Researcher: The target is an Fe2OG dioxygenase domain-containing protein from Chlorophyta: MQPQDGGFSPAVRDLLYERTGVDYDSCLINFYEDGKCGMRYHVDPLYGKWTPHQAVVSLGDTRTFIFREISDYDSRWLYRVSNGDMVHMFGDCQDRLQHCIRVERRADDAGPRMSLVFKQRIRGEDGAFLLP

The starting nanobody, numbered sequentially, is: QVQLVESGGGLVQAGGSLRLSCAASGFTLSDYNTYWYRQAPGKEREWVAAILDIEGNTRYADSVKGRFTISRDNAKNTVYLQMNSLKPEDTAVYYCNVADPFIILPRDEYWGQGTQVTVSA

Modelled complex:
Amino acid sequence: MQPQDGGFSPAVRDLLYERTGVDYDSCLINFYEDGKCGMRYHVDPLYGKWTPHQAVVSLGDTRTFIFREISDYDSRWLYRVSNGDMVHMFGDCQDRLQHCIRVERRADDAGPRMSLVFKQRIRGEDGAFLLP
Amino acid sequence: QVQLVESGGGLVQAGGSLRLSCAASGFTLSDYNTYWYRQAPGKEREWVAAILDIEGNTRYADSVKGRFTISRDNAKNTVYLQMNSLKPEDTAVYYCNVADPFIILPRDEYWGQGTQVTVSA
Repeated sequence: MQPQDGGFSPAVRDLLYERTGVDYDSCLINFYEDGKCGMRYHVDPLYGKWTPHQAVVSLGDTRTFIFREISDYDSRWLYRVSNGDMVHMFGDCQDRLQHCIRVERRADDAGPRMSLVFKQRIRGEDGAFLLP
Repeated sequence: QVQLVESGGGLVQAGGSLRLSCAASGFTLSDYNTYWYRQAPGKEREWVAAILDIEGNTRYADSVKGRFTISRDNAKNTVYLQMNSLKPEDTAVYYCNVADPFIILPRDEYWGQGTQVTVSA
């Protein structure tokens, strides 16, 4: 597996390893233009392809990131994720919790924000990705 | 009230050893990731080692791997950095830092005064 797969720099990969202990190999980007852009509550299924580790790095304007229990929607944790903040999901997080980026009341309630979503592919005993 | 206090620095000959301590009060260290960083004069702060969450998994920068060992004593609520085979290039102020394992803030909100390590040739 090459560091350039998924399109992120060695410096970011090193920082993620230093802070999480996980060697990430994939990155996807979500863009939120303004406060009317968000992401509904969801899980990120592993599909037999991804390890449970996921790191979400926020760039740009501050947004509200919310976890909630699938078994009890009133059990919630709200975080203000600002430029450079990281949410680290692991273990049974995707089985037990949903997460979202809250849609604000008005477009002007937030400026542009990007999330960098880092994932790690499952590897077989030979070190190759288990699934493409 | 969270407090982290670094100690154990000093002057040591090349090839020698030191043990640094990071003692915490106001919270339980084993619930958090604990990191050691160092900063030499004229250089940027660099990561040295980490002990991660309740399972205590450890990670090391390549420059110290095999020479330094991070460990935690839960009874004393203290993280240690055992530094062996010290070299002049290990000379720096050493800082400890903690982070919630779920919300990892890369902002440097608190860097205590640190503890000076000086390795003479």

Modeller: All structures and outcomes here are computed, and none has been confirmed by experiment.

Researcher: What happens with the nanobody edits Y35D, R59T and P101Y?

Modeller: Predicted affinity decreases sharply, and no reliable pose emerges. Originally, Y35 in CDR1 lies against target R19 and hydrogen-bonds to its backbone. R59 in CDR2 contacts target Y17 and G21, and the backbone of P101 in CDR3 bonds to target H88. Any of these edits could be responsible.

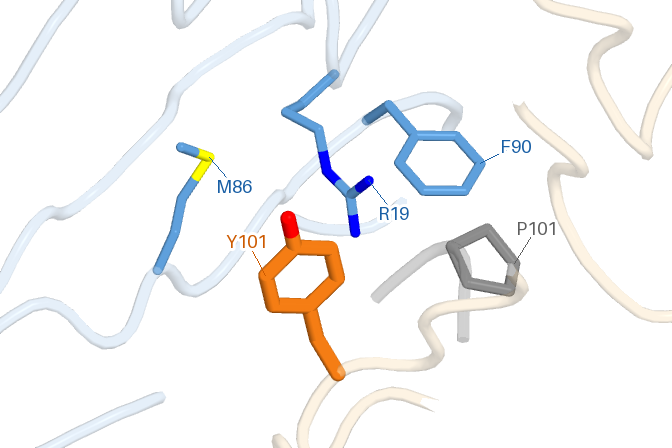
P101Y overlaid on the parent's pose near target R19, M86 and F90, with the old side chain gray, the new orange and target residues blue. Only one of the repeated predictions is pictured each time, with dashes for its possible hydrogen bonds; the description keeps to bonds found in a majority of the models.

Researcher: And Y35D alone?

Modeller: It is predicted to destabilize the complex severely, leaving the pose uncertain. Aspartate might seem a natural partner for target R19, but it probably lacks the reach and broad face that let tyrosine both bond to that arginine's backbone and rest against it.

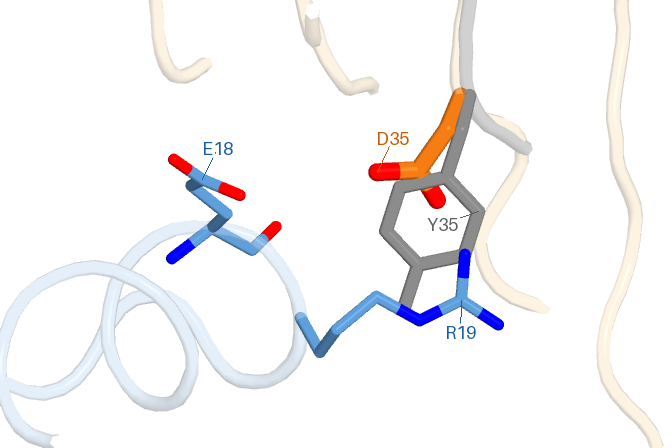
Y35D overlaid on the parent's pose near target E18 and R19.

Researcher: What about I54N with L105R?

Modeller: This mutant scores above the start and becomes the parent sequence. In CDR3, L105 only leaned on target D85. Arginine keeps that contact, adds a salt bridge and hydrogen-bonds to the backbone of target R80, though the nanobody's P106 loosens from target G84. Position 54 in CDR2 makes no lasting contact either way. Charge pairing is a plausible explanation, but neither edit is isolated.

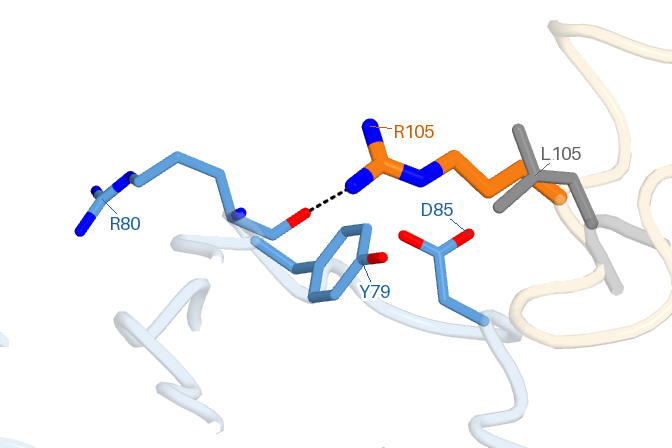
L105R beside target Y79, R80 and D85.

Researcher: How do R59H, N97D and I104R fare?

Modeller: They are predicted to diminish binding greatly, with no dependable pose. Besides altering R59, they replace CDR3's N97, which hydrogen-bonds to target R19, and I104, which nestles against target R19 and M86. Arginine at 104 could repel R19, though the cause is unresolved.

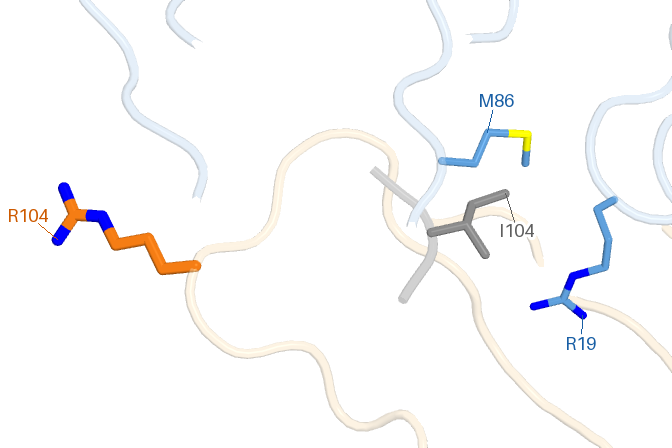
I104R overlaid on the parent's pose near target R19 and M86.

Researcher: Suppose we combine Y35Q, E55G and F102L.

Modeller: The mutant scores far below the parent sequence and has no clear placement. E55 in CDR2 had no steady contact, while F102 in CDR3 paired backbones with target H88 and touched target F90. Given Y35D, losing the tyrosine is one suspect.

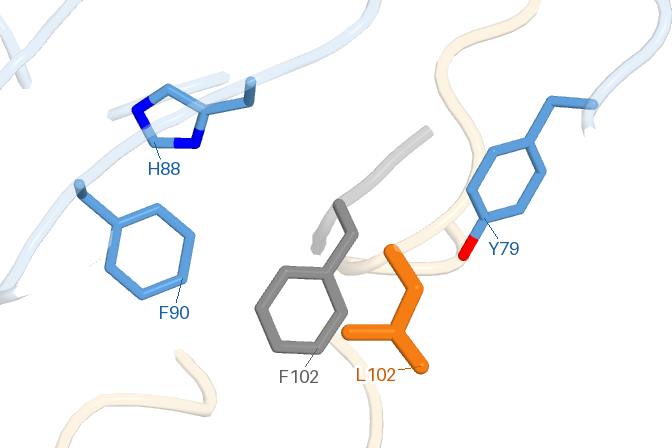
F102L overlaid on the parent's pose near target Y79, H88 and F90.

Researcher: What does Y35I do?

Modeller: Predicted affinity decreases steeply, again without a trustworthy pose. Isoleucine offers nonpolar bulk but has neither ring nor hydroxyl, so hydrophobicity alone seems insufficient beside target R19.

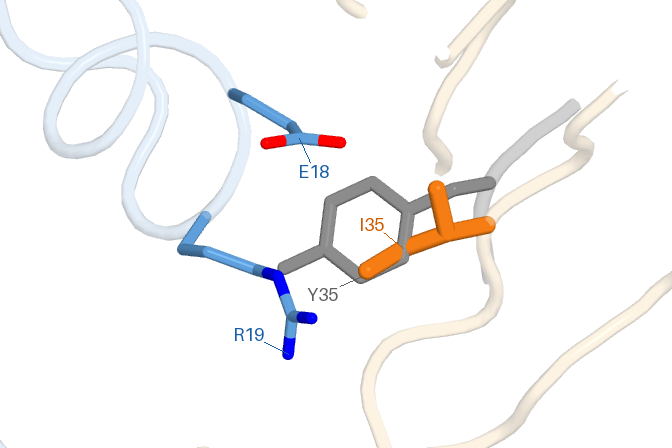
Y35I beside target E18 and R19.

Researcher: What about R59Y, F102V and P106L?

Modeller: Together they are predicted to boost binding, and this becomes the parent sequence. Y59 spreads over target Y17, E18, T20 and G21, hydrogen-bonding to the backbones of E18, T20 and G21. V102 gives up target F90 but keeps the backbone pairing with H88. Where P106 only grazed the surface, leucine settles against target V57 and M86, and its backbone bonds to target G84. Proline lacks a backbone NH, so replacing it may help that pairing.

Nearby, the nanobody's R105 exchanges its bond to target R80 for a backbone bond to R19, while its R107 leaves target D85 for L15. No single edit can take the credit.

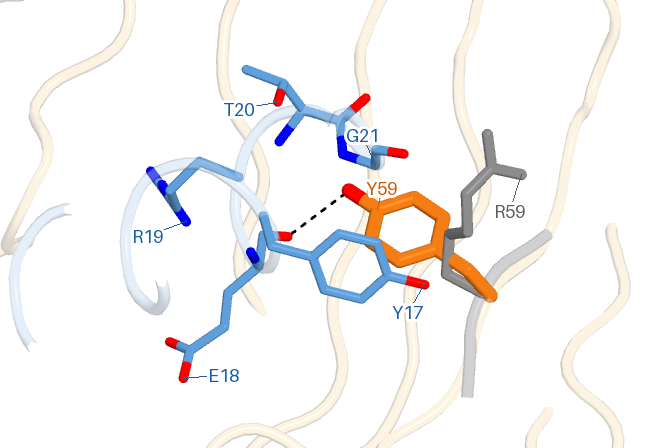
R59Y beside target Y17, E18, R19, T20 and G21.

Researcher: And Y35Q, Y59R and V102P?

Modeller: These are predicted to destabilize the complex heavily, and the pose is unresolved. Both tyrosines that bond to the target's backbone are gone, and proline at 102 could disrupt the pairing with target H88.

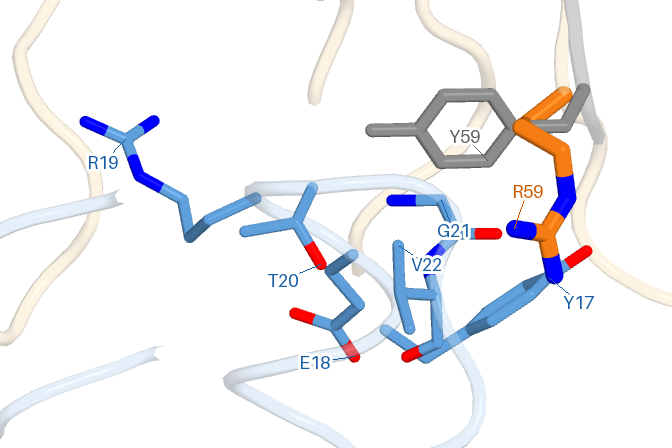
Y59R overlaid on the parent's pose near target residues Y17 through V22.

Researcher: What comes of N33I?

Modeller: Predicted affinity increases, so the edit joins the parent sequence. This CDR1 position only brushes target R19 before and after, and the nanobody's N97 loses its hydrogen bond to R19. The contacts don't explain the gain.

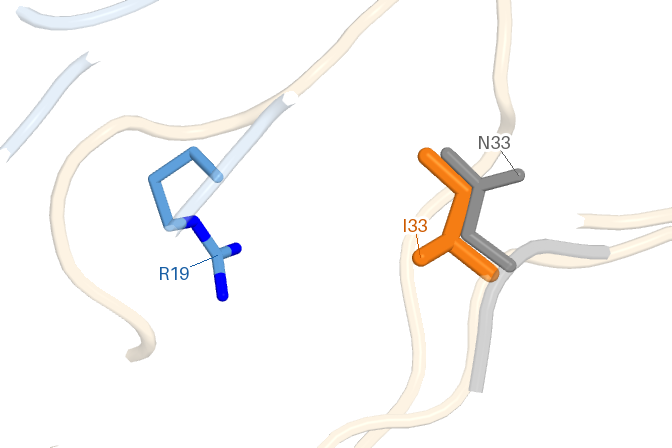
N33I beside target R19.

Researcher: How about R105Y with R107Y?

Modeller: The pair is predicted to diminish binding markedly, with no convincing pose. R107 hardly reached target L15, whereas R105 formed a salt bridge with target D85. Losing that charge may matter, although adding bulky rings could also be responsible.

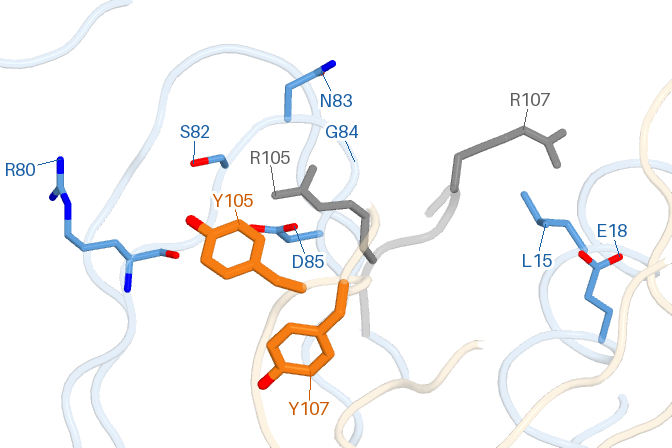
R105Y and R107Y overlaid on the parent's pose near target L15, E18, R80 and S82 through D85.

Researcher: What if we make Y59R, R105L and L106P?

Modeller: Restoring these starting residues scores far below the parent sequence. R59 keeps target Y17 and G21 but drops E18 and T20. L105 touches target D85 without a salt bridge. P106 rests on target G84 and D85, giving up the backbone bond and the nonpolar patch of L15, V57 and M86. The nanobody's D108 also loses a salt bridge to target R19, and a new contact from its L52 to target T20 apparently cannot compensate.

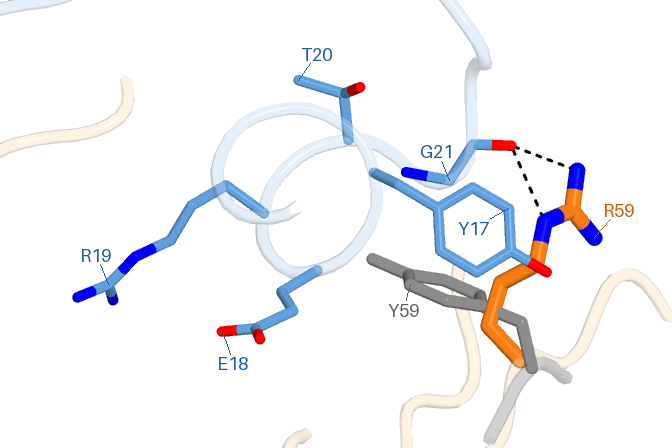
Y59R beside target Y17, E18, R19, T20 and G21.

Researcher: And Y35R with I104L?

Modeller: A large decrease in affinity is predicted, with no settled pose. Arginine at 35 would put a positive charge beside target R19. Leucine branches differently from I104, which fits against target R19, M86 and H88. Either could contribute.

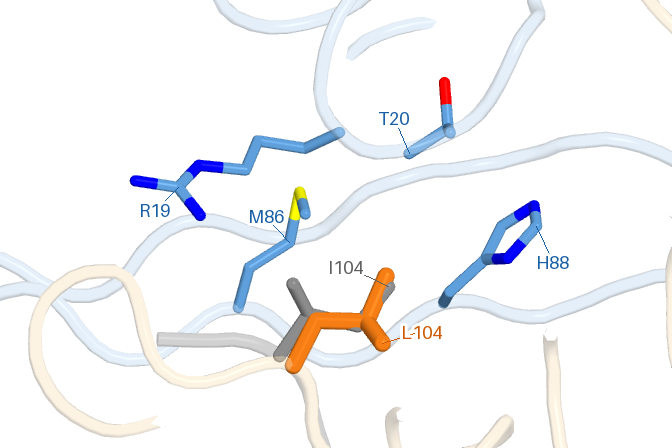
I104L beside target R19, T20, M86 and H88.

Researcher: What does L106V do?

Modeller: This edit alone is predicted to destabilize the complex greatly, and no firm pose remains. Valine is still nonpolar, but it is shorter and branches nearer the backbone. It probably cannot reach into the target's L15, V57 and M86 patch as leucine does.

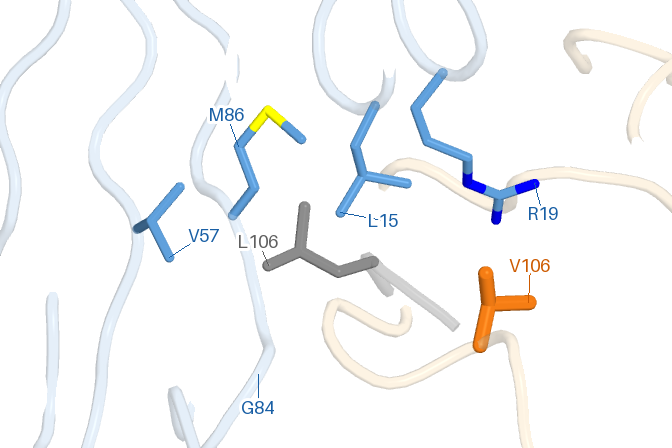
L106V overlaid on the parent's pose near target L15, R19, V57, G84 and M86.

Researcher: What about Y59L, L106N and D108Y?

Modeller: The mutant falls far below the parent sequence in score, its placement uncertain. It removes the hydroxyl at 59, offers a polar group to the target's nonpolar patch and takes away the acid paired with target R19. Their effects can't be separated.

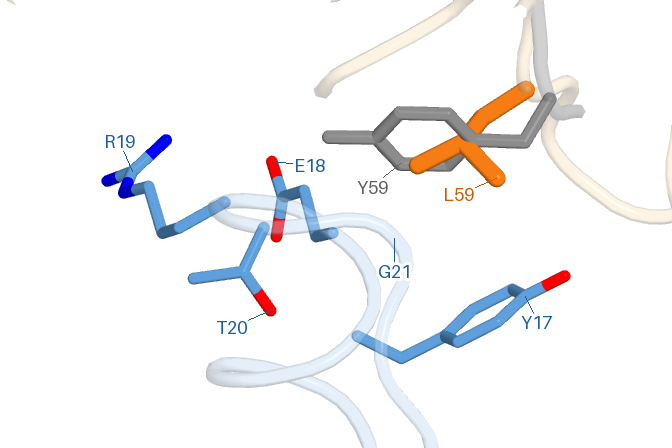
Y59L beside target Y17, E18, R19, T20 and G21.

Researcher: How does V102H fare?

Modeller: It is predicted to diminish binding strongly, without a reliable pose. V102 sits against target Y79 and pairs backbones with H88. Phenylalanine kept that pairing earlier, so histidine's polarity may be more of a problem than its size.

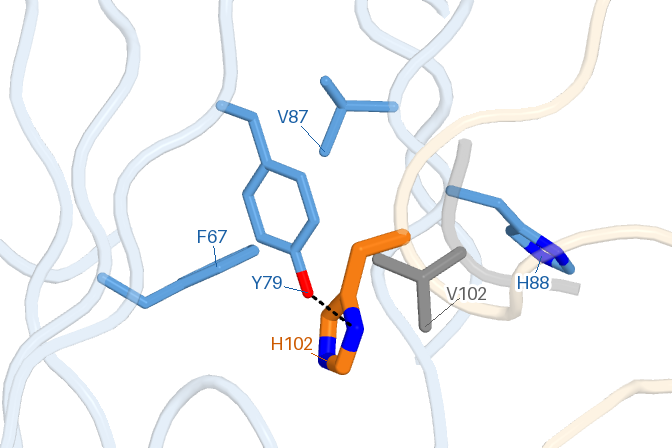
V102H beside target F67, Y79, V87 and H88.

Researcher: And P101T with I104L?

Modeller: Predicted affinity decreases drastically, and the pose is unclear. P101 and I104 bond through their backbones to target H88 and M86, respectively. Losing proline's rigidity or isoleucine's shape might unsettle this stretch, but neither edit is tested alone.

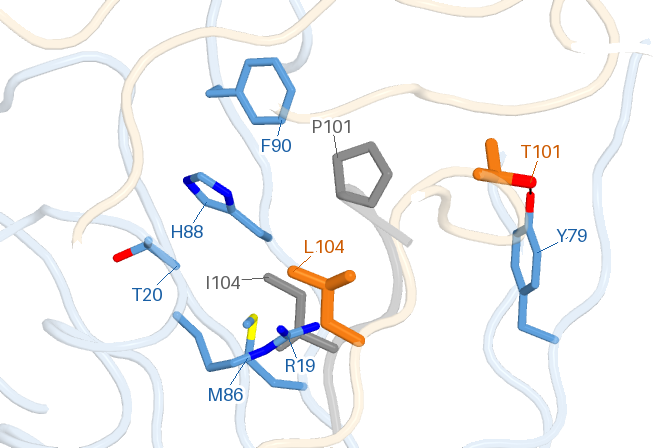
I104L and P101T beside target R19, T20, Y79, M86, H88 and F90.

Researcher: What happens with L52H and L106D?

Modeller: This mutant scores below the parent sequence, despite new polar contacts. In CDR2, L52 only skimmed target T20, while histidine hydrogen-bonds to its backbone. D106 forms a salt bridge with target R19, and the nanobody's Y59 and R105 gain bonds to the backbones of target R19 and R80, respectively. However, leucine's nonpolar contacts and its backbone bond to target G84 vanish, which probably outweighs those gains.

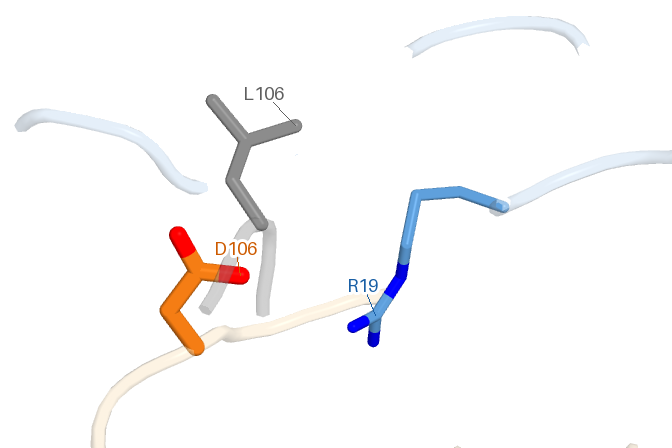
L106D beside target R19, with the old binder overlaid on the new pose.

Researcher: What about Y35G with Y59F?

Modeller: They are predicted to destabilize the complex profoundly, leaving no credible pose. Glycine removes the side chain lying against target R19, and phenylalanine cannot make Y59's hydroxyl bonds. Position 35 is already sensitive, so the hydroxyl's own value at 59 stays unknown.

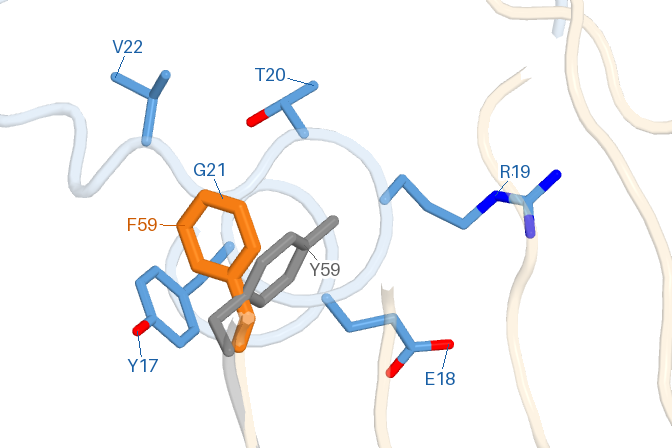
Y59F overlaid on the parent's pose near target residues Y17 through V22.

Researcher: Which design is best overall?

Modeller: The one carrying N33I, I54N, R59Y, F102V, L105R and P106L. It scores far above the start, with a confidently predicted interface: QVQLVESGGGLVQAGGSLRLSCAASGFTLSDYITYWYRQAPGKEREWVAAILDNEGNTYYADSVKGRFTISRDNAKNTVYLQMNSLKPEDTAVYYCNVADPVIIRLRDEYWGQGTQVTVSA

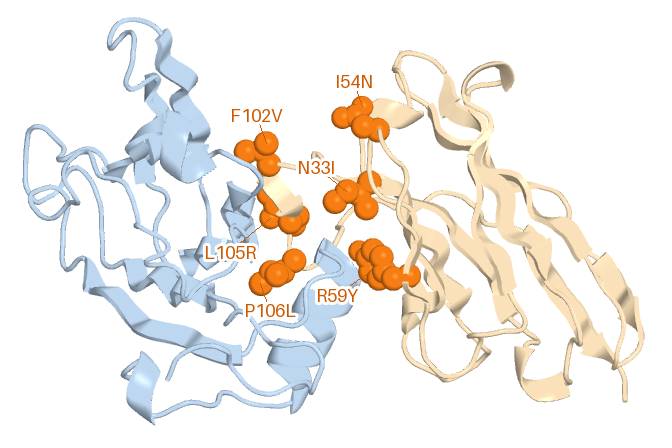
The final complex, with the target pale blue, the binder pale orange and side chains that differ from the start as orange spheres.

Researcher: So what does this target want from a binder?

Modeller: The predictions favor gripping two areas. Around the target's Y17 to G21 helix and loop, they favor tyrosines at nanobody positions 35 and 59, combining packing with hydrogen bonds to the target's backbone. Framework Y37 and W47 support them, and the nanobody's acidic D108 pairs with target R19.

Along target G84 to H88, they favor backbone pairing with CDR3, with proline at 101, nonpolar V102, I103 and I104, and arginine at 105 opposite target D85. Position 106 suits a nonpolar side chain with leucine's reach.

The clearest changes to avoid are replacing Y35, shortening L106 to valine and putting histidine at 102, since each is costly alone in the predictions. Trading nonpolar packing for extra polar contacts also looks unfavorable, though that evidence comes from combined edits.